The target is an Rx N-terminal domain-containing protein from an uncultured Caudovirales phage.

Target sequence: MTPELQKYYEERFSMMGTIGWRELMEDVDTMINSLNNLAVIANESELQFKKGELSILNWLKSLKDASERAFEDLS

Starting minibinder sequence: GLSKEEIKNFDFSNVFFGSPDASAEVIEKDGKLFLVASRKGEREEIELKLFDDLGVYFDIDAVENPRLALPLLMAYIALRRAERAAQ

Structure prediction before any mutation:
């Protein structure tokens, strides 16, 4: 792993230890729960929109673990 | 929901980007909206599609610079929070 790439991951992990990140993750959880509570899908556009939003929210929820795995694999 | 004009004029100055040198804006080019994120001198624009009854969307797989994926997503989440609150 290059020094530049190591610094990139270390800065990301540092940011994930902040209160700002914790609050963002709480917001993401609320939005995911809201999507699960609104499971009625009326048409293809609505389906694609909800899938897209959920994909983004799940990506953020997984980012810490995915970054840790990527960092281990590059070390 | 937010109108197209409210989305175009959305203020990202109080959004958490995790870095003091990260920022975002919405711009319009040729009638299309783009979500723009900047960080550490890098910049990426990605098309922001409007679904009139549902809200805004962008395709995370279309992001070309992985260093800007997170700022783009943080900006997107702020827009979606505002859209949901404006119902």
């Amino acid at each position: 792993m290059t020094p530049e790439l190591q610094k990139y991951y270390e800065e990301r992990f540092s940011m994930m230890g902040t209160i700002g990140w914790r609050e963002l993750m709480e917001d993401v959880d609320t939005m995911i729960n809201s999507l699960n509570n609104l499971a009625v899908i009326a048409n293809e556009s609505e389906l694609q929109f909800k899938k897209g939003e959920l994909s983004i929210l799940n990506w953020l929820k997984s980012l810490k673990d995915a970054s840790e795995r990527a960092f281990e694999d590059l070390s | 929901g937010l109108s197209k004009e409210e989305i175009k004029n959305f203020d990202f100055s109080n959004v958490f980007f995790g870095s003091p040198d990260a920022s975002a804006e919405v711009i319009e080019k040729d009638g299309k909206l783009f979500l723009v994120a900047s960080r550490k001198g890098e910049r990426e624009e990605i098309e922001l599609k409007l679904f009139d009854d549902l809200g805004v969307y962008f395709d995370i797989d279309a992001v070309e610079n992985p260093r800007l994926a997170l700022p783009l997503l943080m900006a997107y989440i702020a827009l979606r929070r505002a859209e949901r609150a404006a119902q």

All structures and outcomes here are computed rather than measured, so real binding may differ.

Owing to F51->Y in the binder, the complex is predicted to weaken. F51, on strand 4, rests against target F49, whereas the tyrosine variant cannot be placed reliably on the target. Tyrosine adds only a hydroxyl, which may be costly to bury in this nonpolar contact. The starting design remains the parent sequence, on which the next variant is built.

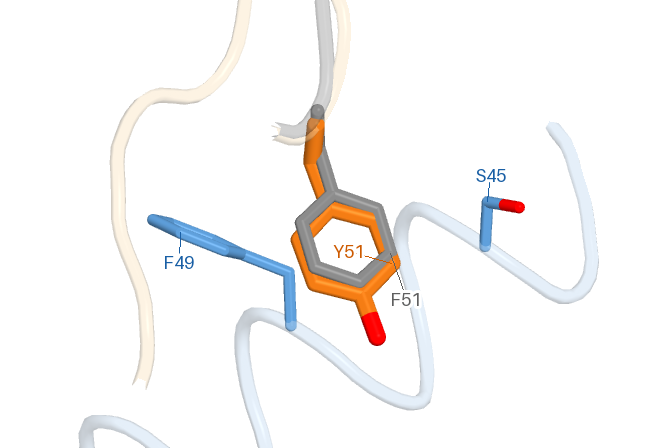
Binder F51->Y beside target S45 and F49, with the old side chain in gray, the new one in orange and target residues in blue. The close-ups each come from a single predicted structure, whose polar contacts are dashed; the description keeps to bonds found in a majority of the models.

The A69->K variant shows improved predicted binding to the target. On the binder's helix 2, alanine only grazes target W59, while lysine lies against it. Lysine's long chain can cover an aromatic face, and its positive charge can interact favorably with the ring, which may explain the gain. Binder F51 also picks up target S45, and binder I60 reaches target I56 and W59. K69 joins the parent sequence.

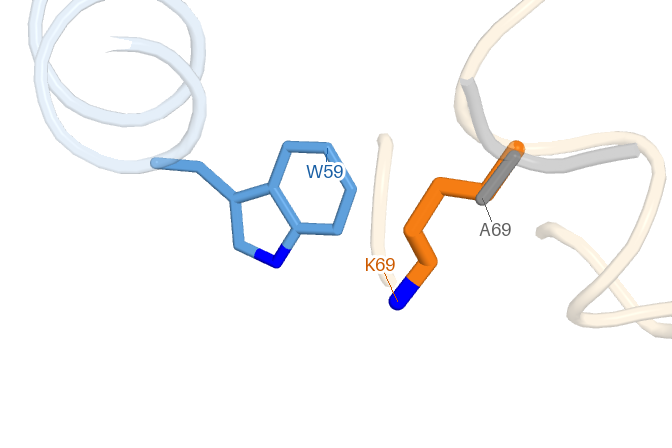
Binder A69->K beside target W59.

Introducing R80->E into the binder sharply decreases its predicted affinity. R80, on helix 2, contacts target F49 and forms a salt bridge with target E53. With glutamate there, no dependable arrangement of the complex emerges. The likely cause is that an attraction to E53 becomes a repulsion, and the parent sequence keeps R80.

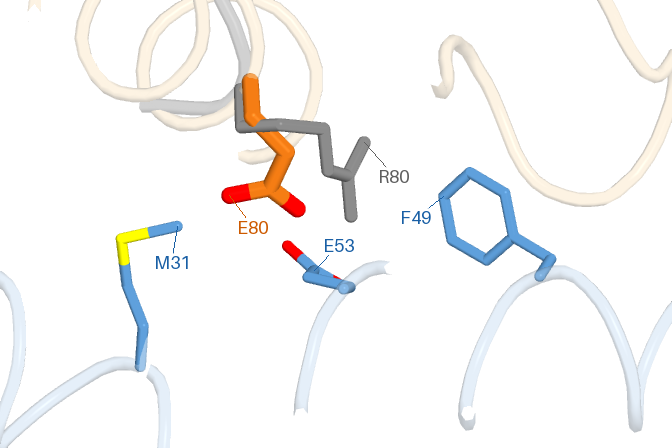
Binder R80->E, overlaid on the parent's pose, with target M31, F49 and E53.

Compared with the parent sequence, R39->F + L73->A + I77->L is predicted to bind better. On strand 2, binder R39 only brushes target E11, and F39 has no lasting contact. On helix 2, A73 keeps leucine's contacts with target W59 and L60 but gives up I56, while L77 keeps target M31 and trades L60 for L24. In a binder loop, F17 takes over from F16 against target M15, G20 and W21. This variant alone cannot tell us which replacement helps. All three are carried forward.

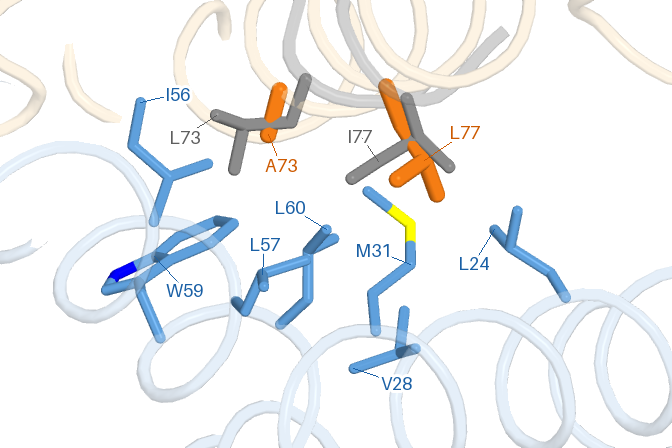
Binder I77->L and L73->A among target L24, M31, I56, W59 and L60.

With Y57->P, the modelled complex weakens greatly. Proline on strand 5 still touches target F49 and G52, as tyrosine does, but nearby binder L54 loses target E46 and F49. Proline restricts the backbone and lacks the amide hydrogen used in strand pairing, so it may distort the segment that presents L54. Y57 stays.

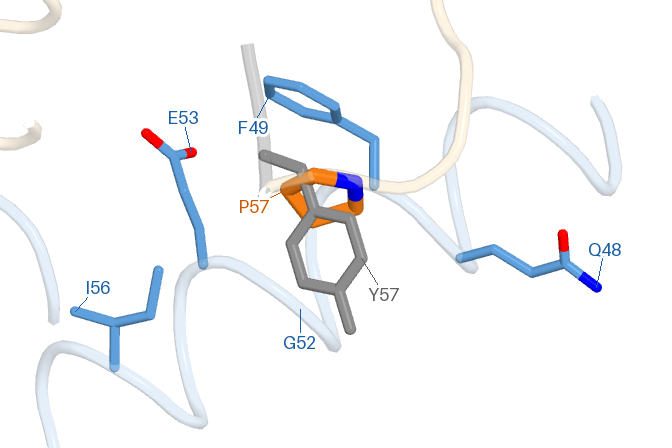
Binder Y57->P near target F49, G52 and I56.

The L77->W variant shows much weaker predicted binding. Leucine on helix 2 touches target L24 and M31, and tryptophan adds target D27, V28 and L57. Elsewhere, however, binder F17 loses target M15 and W21, binder M74 loses target L24, and binder K40 approaches the like charge of target K7. The bulky ring probably shifts the binder out of position, so more contacts at one residue need not mean a better interface. The replacement is dropped.

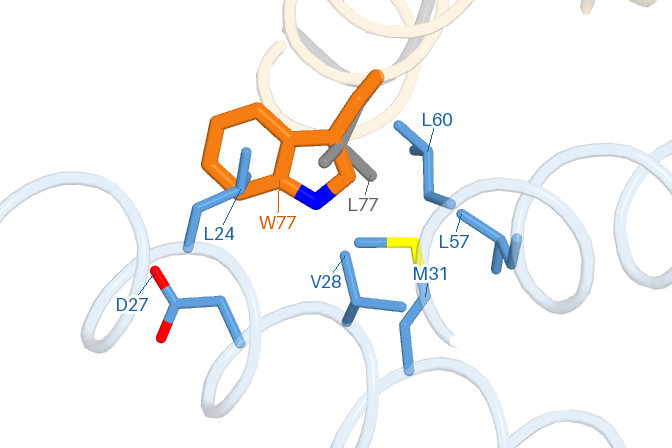
Binder L77->W among target L24, D27, V28, M31 and L57.

Introducing F51->D + I60->Y + L77->F greatly lowers the binder's expected affinity. In the parent sequence, F51 meets target F49, loop residue I60 meets target I56 and W59, and L77 meets target L24 and M31. The variant has no trustworthy placement from which to read new contacts. A charge on a nonpolar patch or crowding by either larger ring could be responsible, and none of the three is kept.

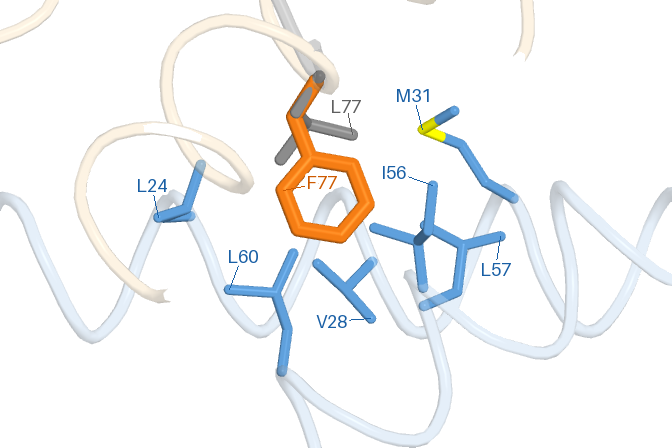
Binder L77->F, overlaid on the parent's pose, near target L24, M31 and L60.

Set against the parent sequence, R81->E is predicted to bind worse. Arginine on helix 2 forms a salt bridge with target D27. Glutamate still touches D27 but brings two negative charges together, and binder R84 also loses its salt bridge to target E53. As at position 80, the target's acidic surface appears to favor a positive partner, and R81 is retained.

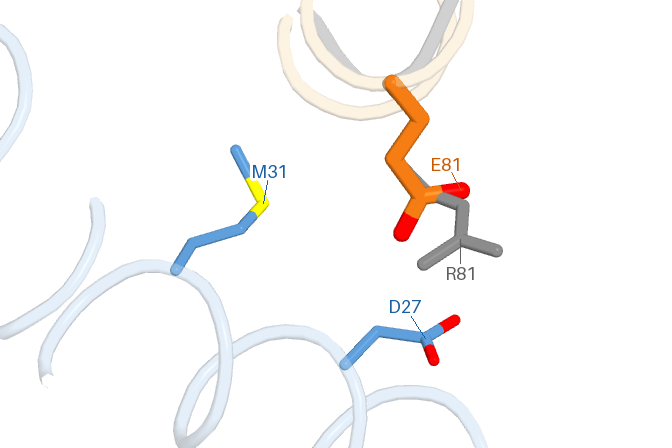
Binder R81->E beside target D27 and M31.

Owing to K69->E + R80->K + R81->K, the complex is expected to weaken greatly. All three sit on the binder's helix 2. E69 still touches target W59, while K80 and K81 preserve the salt bridges to target E53 and D27 and both touch M31. However, position 80 loses target F49, binder F17 loses target M15 and W21, and binder I60 loses target I56. Glutamate may suit the tryptophan face poorly, or lysine may fail to reproduce arginine's reach and flat shape. These effects cannot be separated here, and the parent sequence stands.

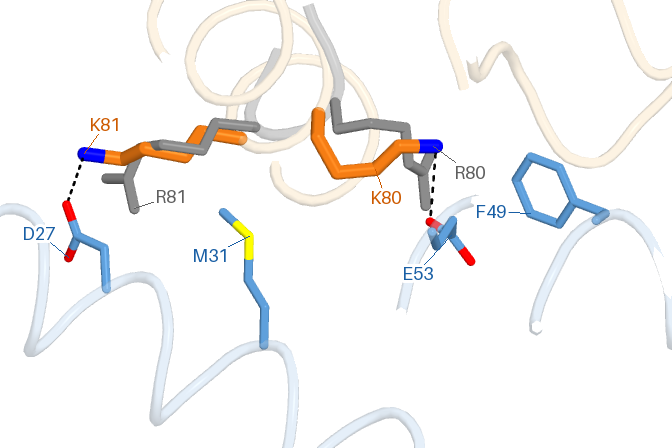
Binder R80->K and R81->K with target D27, M31, F49 and E53.

The L70->R + A73->I + R81->Y variant shows a large drop in predicted binding. On the parent's helix 2, L70 nestles against target W21, W59 and L63, A73 touches target W59 and L60, and R81 pairs with target D27. The variant's position on the target is uncertain. Burying a charge at 70, adding branched bulk at 73 and removing the charge at 81 are all plausible costs. The set is discarded.

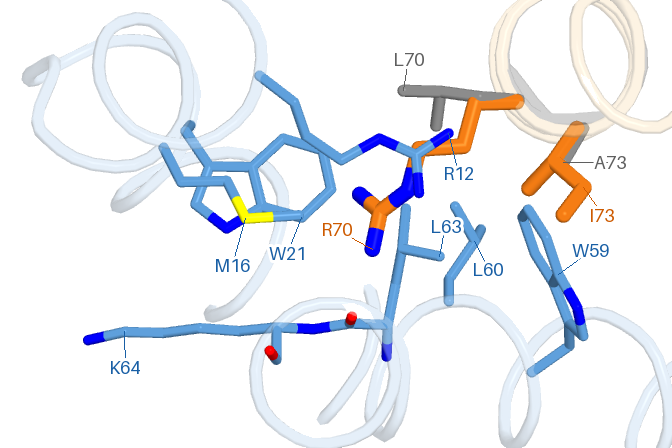
Binder L70->R and A73->I, overlaid on the parent's pose, with target W21, W59, L60 and L63.

Introducing L77->I into the binder increases its predicted affinity. Isoleucine holds on to target L24 and M31 and regains L60. The two side chains are the same size, so the advantage probably comes from where they branch. Because this restores the starting residue, it also shows that the earlier three-part gain comes from R39->F, L73->A or both. I77 returns to the parent sequence.

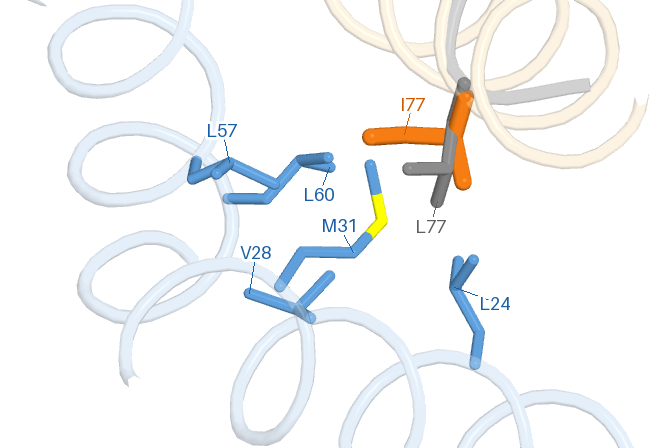
Binder L77->I among target L24, M31 and L60.

Relative to the parent sequence, V15->A is predicted to bind about equally well. Neither side chain at this binder loop position makes a persistent target contact, which fits the neutral result. The salt bridge from binder R84 to target E53 disappears, though without an evident cost in this variant. V15 is kept.

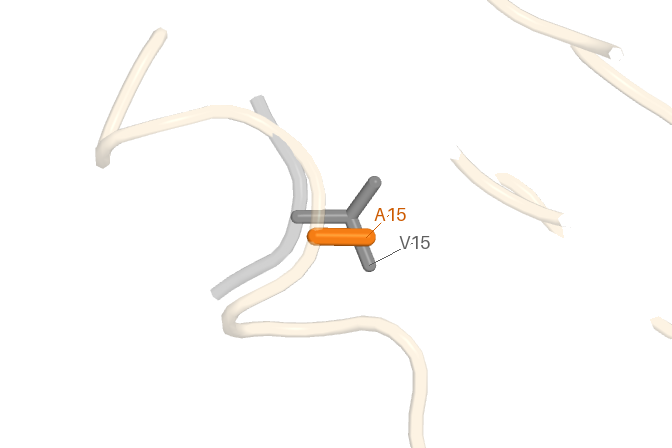
Binder V15->A, with no target residue close enough to be drawn.

With F17->K, the computed complex weakens. From its binder loop, F17 lies against target M15, G20 and W21, whereas lysine finds no stable partner. A flat, nonpolar ring presumably covers this patch better than a flexible, charged chain. F17 remains in place.

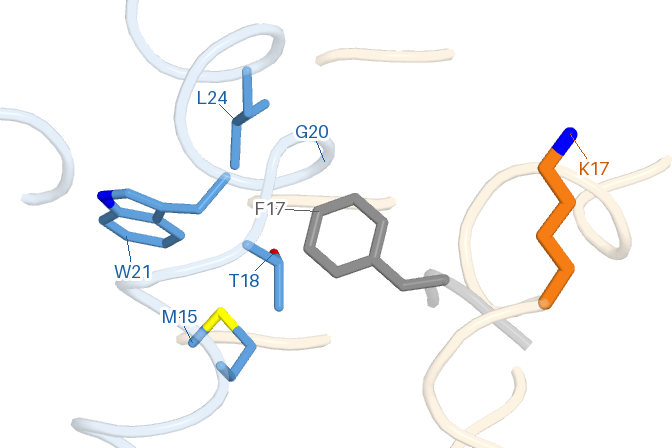
Binder F17->K near target M15, G20 and W21.

The A73->Q variant shows far poorer predicted binding. Alanine on helix 2 sits against target W59 and L60, and with glutamine the binder cannot be positioned with confidence. Earlier designs accommodate leucine here, so size alone is an unlikely explanation. More probably, a polar amide is buried without hydrogen-bond partners. A73 stays.

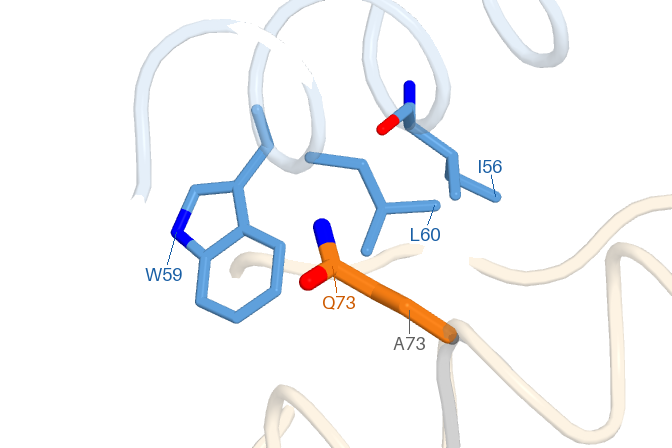
Binder A73->Q, overlaid on the parent's pose, with target I56, W59 and L60.

Introducing Y76->G into the binder greatly decreases its modelled affinity. Tyrosine on helix 2 leans on target E53 and I56, and glycine maintains neither contact. Binder I77 shifts from target L24 toward I56 and L57, and binder R84 loses its salt bridge to target E53. Removing the ring probably leaves a gap, and glycine may also loosen the helix. Y76 is retained.

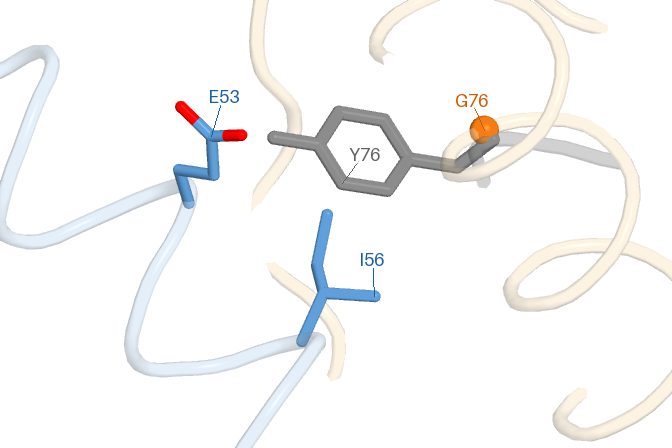
Binder Y76->G beside target E53 and I56.

Against the parent sequence, F17->Y + I60->S + R67->M is predicted to bind worse. In the binder's loops, Y17 gains a hydrogen bond to the backbone of target G20 but loses M15 and W21, while S60 keeps target I56 but loses W59. On helix 2, M67 touches target Y8 as arginine does, and I77 exchanges target L24 and L60 for I56 and L57. The lost nonpolar packing may outweigh the new hydrogen bond, although no single replacement can be blamed. None is carried forward.

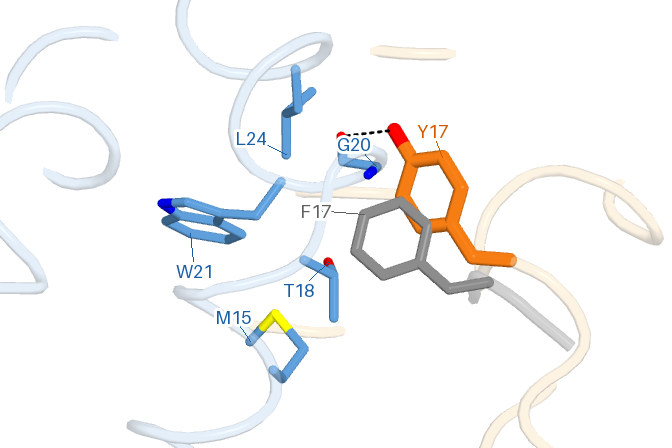
Binder F17->Y near target M15, G20 and W21.

The best design overall carries R39->F + A69->K + L73->A. It is predicted to bind far better than the starting design, and its interface is modelled with confidence.

Final sequence: GLSKEEIKNFDFSNVFFGSPDASAEVIEKDGKLFLVASFKGEREEIELKLFDDLGVYFDIDAVENPRLKLPLAMAYIALRRAERAAQ

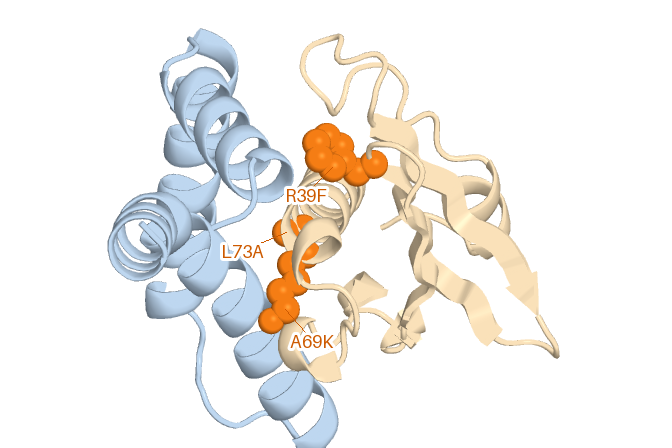
The whole final complex, with the target in pale blue, the binder in pale orange and the side chains that differ from the start as orange spheres.

For this target, the predictions favor a binder helix with a closely fitting nonpolar face. Binder L70, A73, M74 and I77 cover the surface formed by target W21, L24, M31, W59, L60 and L63, and binder Y76 adds a ring against target E53 and I56. At position 77, isoleucine does better than leucine, and tryptophan does far worse. Position 73 appears to need a nonpolar residue, although alanine's advantage over leucine is never separated from R39->F.

Around that core, the predictions favor positive side chains: binder K69 against target W59, R80 paired with target E53, and R81 paired with target D27. Binder R84 adds polar contacts to target S34 and E53, though its salt bridge seems less essential. Away from the helix, phenylalanine is preferred at binder position 17, over target M15, G20 and W21, and at position 51, where it joins binder L54 and Y57 around target F49.

The changes to avoid, by these predictions, are negative charges at binder positions 80 and 81, added polarity at 17, 51 or 73, excess bulk at 77, proline at strand position 57 and glycine at helix position 76.